Substitutions in an antibody Fv modelled against KhpA

The target was the RNA-binding protein KhpA from Bacillales: MKQLIETIVKPLVDFPDDVLVDVIEEDHRVTYKLSVNKIDMGKVIGKQGRVAKAIRTVVYAAGSSQQKKIFLEISE

The starting Fv, numbered sequentially along each chain, was: VH: EVQLVQSGGGLVKPGGSLRLSCAASGITSKYDGSSWVRQAPGKGLEWVSVIDYRGSTDYADSVKGRFTISRDNSKNTLYLQMNSLRAEDTAVYYCARDVLYRLEFYAMEYWGQGTLVTVSS VL: DIQMTQSPSSLSASVGDRVTITCRASQSIRKDLNWYQQKPGKAPKLLIYAADNLQSGVPSRFSGSGSETEFTLTISSLHPDDFATYYCQQDWNTDSYTFGQGTKVEIK

Structure prediction before any mutation:
């Protein structure tokens, strides 16, 4: 999952080396924290959040077989 | 705590103008989206307008060309300029904000207290 | 535009009852559906986001389900505090965030 998120996001940004995904695993959920360069936040979010929605759609589809609920967060 | 405090409502005649304000306080993100939602007396919620973090805007068909959403990031304040007001614009107007640090959704997580606009002769 | 149709428009139920409210979208919206509660004279409150995710601070008796065009809000055991109007809202079409007409829940 972490590598999938990186593979989707790195081509979208100007500073791919700043892309970081942290994993927080709890009893009933897994949270993936996506960090990107401040300059690249707009590219990851997109107009009206359309890019963020597309990223979420792919990540949740790929993780649908997992027993824990998946959450995706962004920060700079 | 995020708080949205609204002002600028009131009574106005048809064809008149009014500007609504919505000041945000607490921890907010410049990447948040902001919306106006209205509710006519005894009726349901109706989305009016949105502005995203880039300043891109969209409007409900019923208000296009008459209403303008804007913001002042230095004051953390959202505005709705309402021109050519009609009786059917009478409603409580809410501002709402989505916190974008969750890539999941643009759900309206924070709401203002509502401001009554009455358009009457 | 994506039309959101709720049913029923109103219902009466007793404390402890299981309450189910449905919301239909005029086209597929995947899971991009939110549920709000509104009490008289108050602003709406977010309950459920992305069809089935409980917002922080919302009691676990509230749950959401569904995808594509059919969505359900369930209150497993009705409390007196749950007397309110409930709205669904789609955010799939990011240039129009349409609401359902609302469902008024009245306590018998």

All structures and effects on binding are computed predictions rather than measurements, and may be mistaken.

In the first design, with VH Arg54 to Met, VH Asp58 to Val, VH Glu104 to Gly and VL Asp52 to Glu, the predicted hold on the target was stronger. VH Met54 and VH Val58 packed against target Gly46 and Gln48 without their predecessors' hydrogen bonds, VH Gly104 gave up a bond to target Tyr60, and VL Glu52 kept a salt bridge to target Lys69. New salt bridges, from VH Lys30 to target Glu76 and VL Asp95 to target Arg50, may have outweighed the losses. This design became the parent.

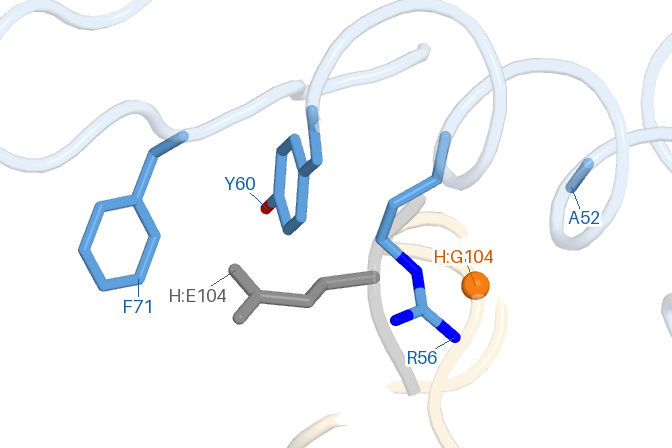
VH Glu104 to Gly near target Ala52, Arg56 and Tyr60, with the old side chain gray, the new orange and the target blue. Here and below, any dashes link polar atoms that lie close in one sampled model; only those that persist from model to model count as bonds in the text.

Predicted binding by the design with VH Tyr31 to Leu and VL Thr94 to Ile trailed the parent's. Both new side chains still packed against the target, but neither had a hydroxyl. The resulting loss of hydrogen bonds, to target Glu76 and Arg50 respectively, probably contributed.

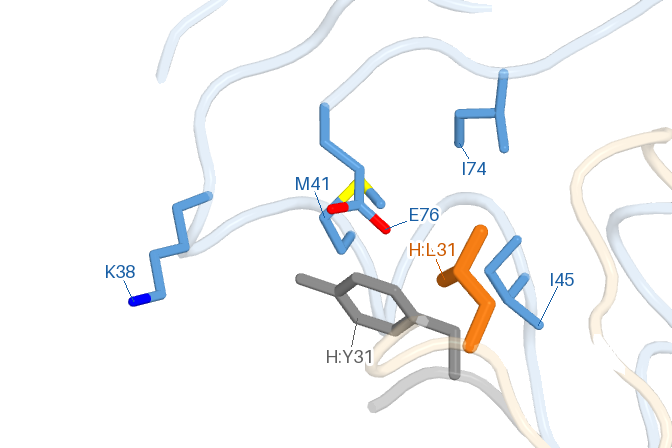
VH Tyr31 to Leu near target Met41, Ile45 and Glu76.

With VH Tyr53 to Pro and VL Asn53 to Ser, the modelled interaction was undermined. The tyrosine had rested against target Ile45 and the asparagine against target Phe71. Their smaller replacements lost both contacts, suggesting they were too short.

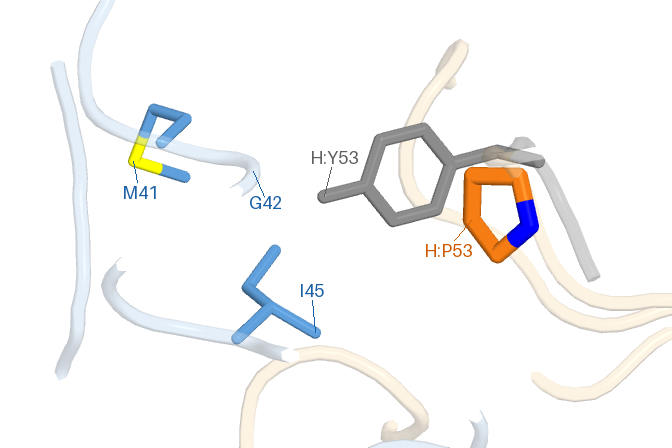
VH Tyr53 to Pro beside target Gly42 and Ile45.

In the design with VH Tyr53 to Gln, VH Met54 to Leu, VH Tyr101 to Glu and VL Glu52 to Trp, the computed hold was weaker. The first two substitutions preserved packing. However, VH Glu101 lost the tyrosine's packing and hydrogen bonds around target Gln48 and Gly49, and neutral VL Trp52 could not form a salt bridge with target Lys69.

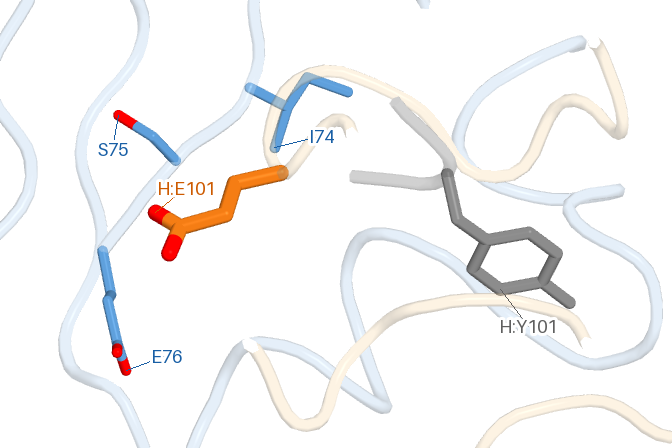
VH Tyr101 to Glu near target Ile74 and Glu76, with the parent laid onto the new pose.

Binding by the design with VH Leu103 to Tyr and VL Asp91 to Gly was predicted to fall short of the parent's. The tyrosine added hydrogen bonds to target Arg29 and Arg56, and the glycine kept a backbone bond to target Lys53. Possible costs lay elsewhere: VH Arg102 approached the likewise positive target Arg29, and VH Lys30 lost its salt bridge.

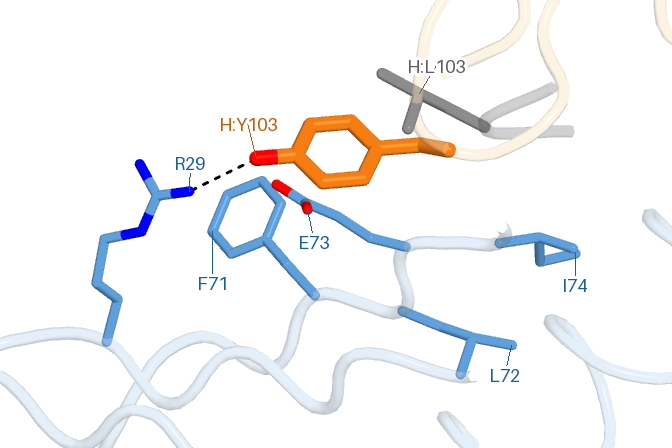
VH Leu103 to Tyr near target Arg29, Phe71 and Glu73.

VH Ser56 to Asp and VH Gly104 to Glu left the predicted interaction essentially undisturbed. The aspartate reproduced the serine's contacts with target Lys47 and Gln48, while the glutamate, like the glycine, only grazed the target. The parent was retained.

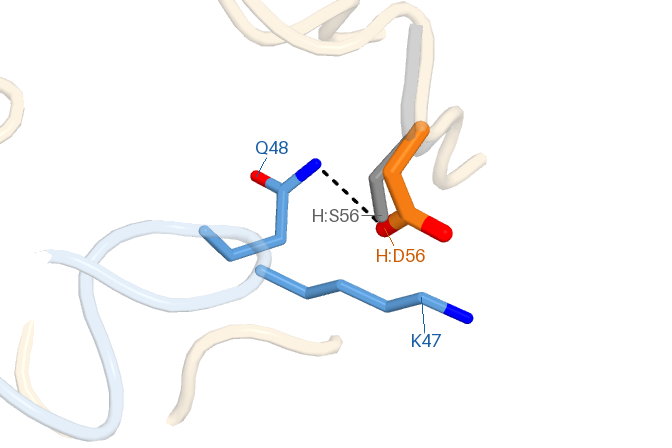
VH Ser56 to Asp beside target Lys47 and Gln48.

In the design with VH Tyr53 to Phe and VH Leu103 to Arg, the modelled hold was stronger. The phenylalanine packed against target Gly42 as well as Ile45. The arginine added a salt bridge to target Glu73, where leucine had only packed, and VH Arg102 gained a backbone bond to target Ile74. These gains apparently offset two salt bridges lost elsewhere, and this became the parent.

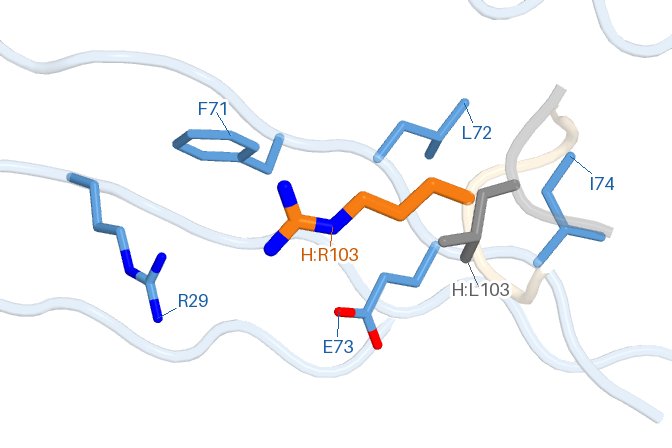
VH Leu103 to Arg near target Arg29, Phe71 and Glu73.

Predicted binding by the design with VH Asp52 to Met, VH Gly104 to Lys, VL Arg30 to Leu and VL Trp92 to Glu lagged far behind the parent's. No reliable pose emerged, leaving the cause uncertain. In the parent, VH Asp52 had hydrogen-bonded to the backbone of target Gln48, and VL Trp92 had packed against target Lys53.

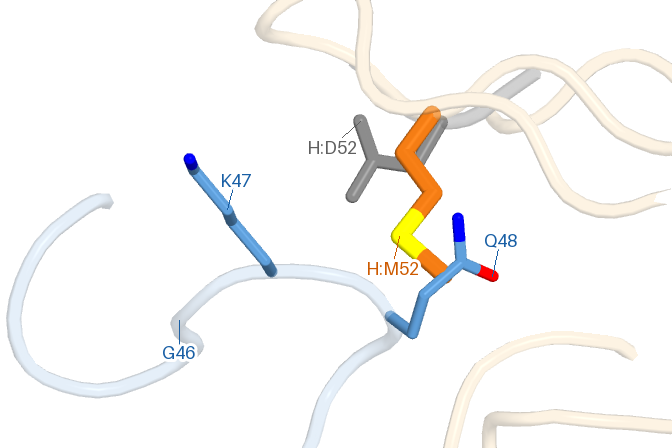
VH Asp52 to Met near target Lys47 and Gln48, with the variant laid onto the parent's pose.

With VH Val50 to Phe, VH Ser56 to His, VH Val58 to Lys and VL Tyr97 to Lys, the computed interaction was severely undermined. All four positions bordered target Gln48. The VH residues still touched it, but VL Lys97 lost the tyrosine's hydrogen bond. Added bulk and positive charge may have suited this basic loop poorly.

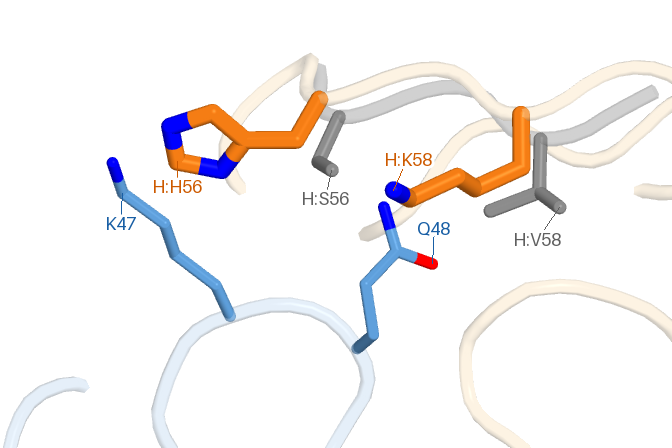
VH Ser56 to His and VH Val58 to Lys beside target Lys47 and Gln48.

In the design with VH Tyr31 to Leu and VH Asp52 to Gln, the predicted hold was far weaker, and the pose could not be trusted. Both original residues had made hydrogen bonds, to target Glu76 and Gln48 respectively. Because VH Leu31 had allowed a pose earlier, suspicion fell on replacing the aspartate.

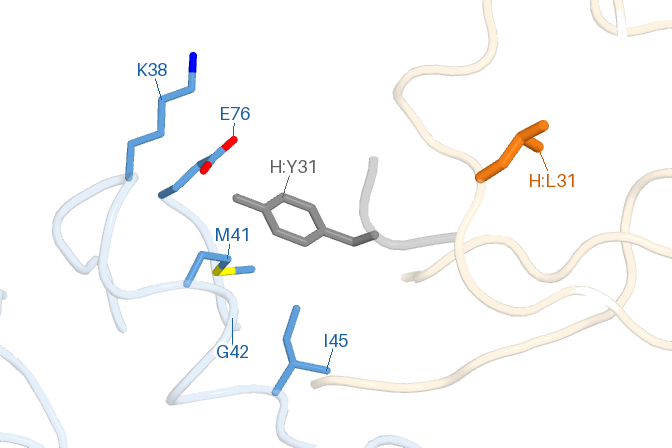
VH Tyr31 to Leu near target Met41, Ile45 and Glu76, with the variant laid onto the parent's pose.

Modelled binding by the design with VH Arg102 to Gly and VH Arg103 to Leu far surpassed the parent's. The arginine at VH 103 had lain against target Phe71 and Glu73, near positive Arg29. The leucine instead nestled among hydrophobic target Ala52, Ile55, Leu72 and Ile74, forming backbone bonds to Leu72 and Arg56. VH Gly102 kept the backbone bond to target Ile74. Since an earlier parent's leucine had missed this patch, the flexible glycine may have helped seat it. This became the parent.

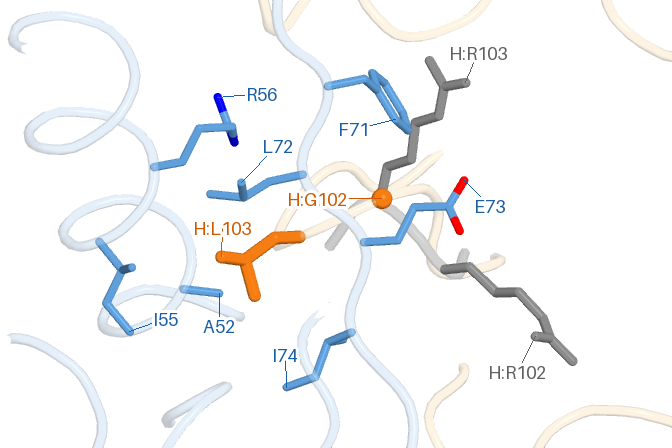
VH Arg102 to Gly and VH Arg103 to Leu near target Ala52, Ile55, Leu72 and Ile74.

VH Lys30 to Asn and VH Gly104 to Val greatly undermined the predicted interaction. The asparagine lost the salt bridge to target Glu76. The valine packed against target Arg56 and Leu72, but VH Leu103 lost target Ala52 and Ile55, as though crowded out.

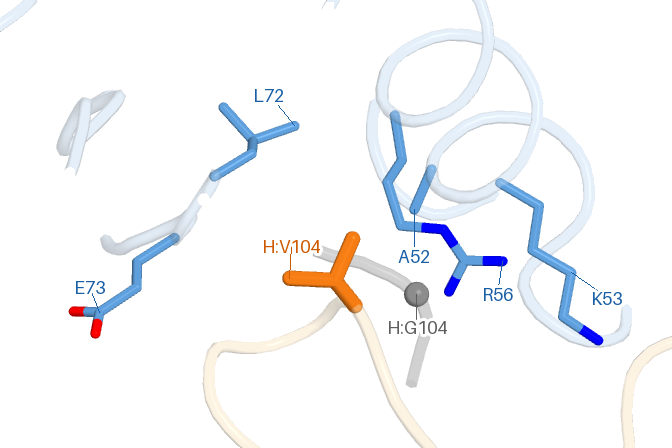
VH Gly104 to Val near target Lys53, Arg56 and Leu72.

In the design with VH Asp52 to Tyr and VH Gly102 to Pro, the computed hold was much weaker. The tyrosine touched target Gln48 without the aspartate's hydrogen bond, and nearby VH Met54 lost packing. Proline, which has no backbone NH to donate, lost the bond to target Ile74.

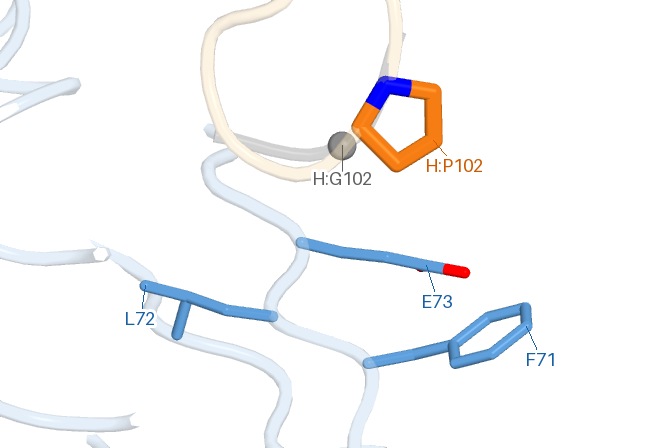
VH Gly102 to Pro near target Leu72 and Glu73.

Predicted binding by the design with VH Val50 to Ile, VH Thr57 to Ala, VH Leu100 to Asp and VL Asp32 to Glu trailed the parent's badly. The three VH positions had made only glancing contact, and VL Glu32 kept both salt bridges, to target Lys53 and Arg56. A few contacts vanished elsewhere, but those at the substituted positions did not explain so large a drop.

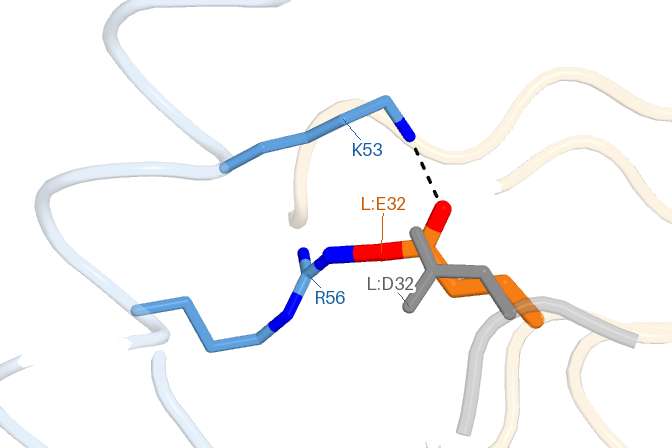
VL Asp32 to Glu beside target Lys53 and Arg56.

With VH Leu103 to Arg and VL Tyr97 to Phe, the modelled interaction was sharply undermined. The arginine lost all the leucine's hydrophobic packing and, unlike in the earlier design it had accompanied, made no compensating salt bridge. The phenylalanine lacked the hydroxyl for bonding to target Gln48.

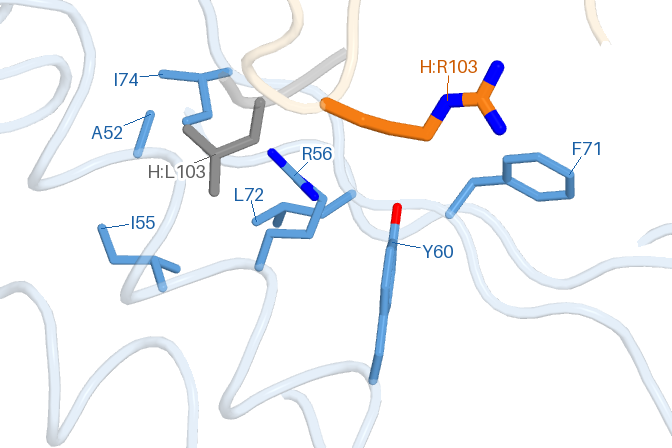
VH Leu103 to Arg near target Ala52, Ile55, Leu72 and Ile74.

In the design with VH Gly104 to Leu and VH Phe105 to Gln, the predicted hold was far weaker. The new leucine packed against target Ala52, Leu72 and Ile74, seemingly displacing VH Leu103 from part of that patch. The glutamine lost the ring's packing against target Arg56 and Phe71.

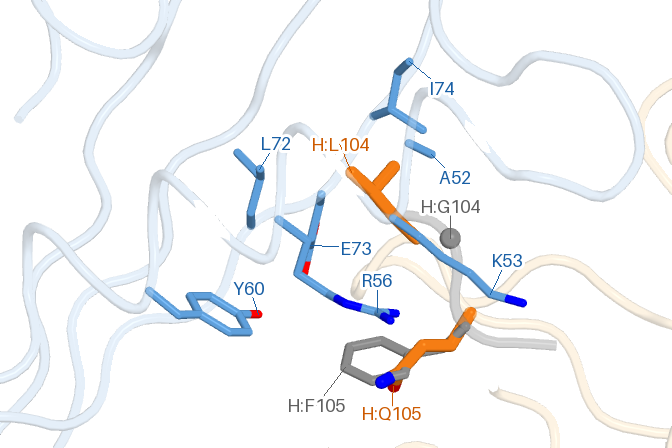
VH Gly104 to Leu and VH Phe105 to Gln near target Ala52, Arg56 and Leu72.

The best design, predicted to bind far better than the start, carried VH Phe53, Met54, Val58, Gly102 and Gly104, with VL Glu52: VH: EVQLVQSGGGLVKPGGSLRLSCAASGITSKYDGSSWVRQAPGKGLEWVSVIDFMGSTVYADSVKGRFTISRDNSKNTLYLQMNSLRAEDTAVYYCARDVLYGLGFYAMEYWGQGTLVTVSS VL: DIQMTQSPSSLSASVGDRVTITCRASQSIRKDLNWYQQKPGKAPKLLIYAAENLQSGVPSRFSGSGSETEFTLTISSLHPDDFATYYCQQDWNTDSYTFGQGTKVEIK

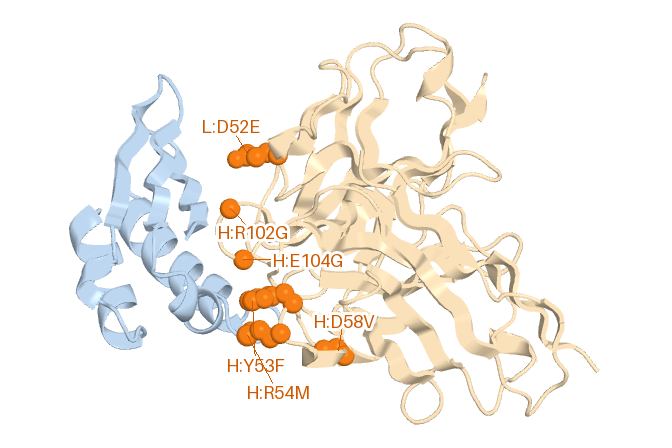
The final complex, with the target pale blue, the binder pale orange and side chains that differ from the start as orange spheres.

Because substitutions came in groups, each position's role remained an inference. The predictions favored leucine at VH 103, filling the hydrophobic patch of target Ala52, Ile55, Leu72 and Ile74, flanked by glycines whose backbones bonded to the target. They also favored aromatic rings at VH 31, 53 and 105, and nonpolar packing by VH Met54 and Val58.

Around this core, the favored design secured target Gln48 with hydrogen bonds from VH Asp52, VH Ser56 and VL Tyr97. Acidic residues at VL 32, 52, 91 and 95 met target Arg50, Lys53, Arg56 and Lys69, while VH Lys30 paired with target Glu76. The predictions argued against replacing VH Asp52, removing hydroxyls that bond to the target, or crowding VH Leu103 with proline at VH 102 or hydrophobic bulk at VH 104.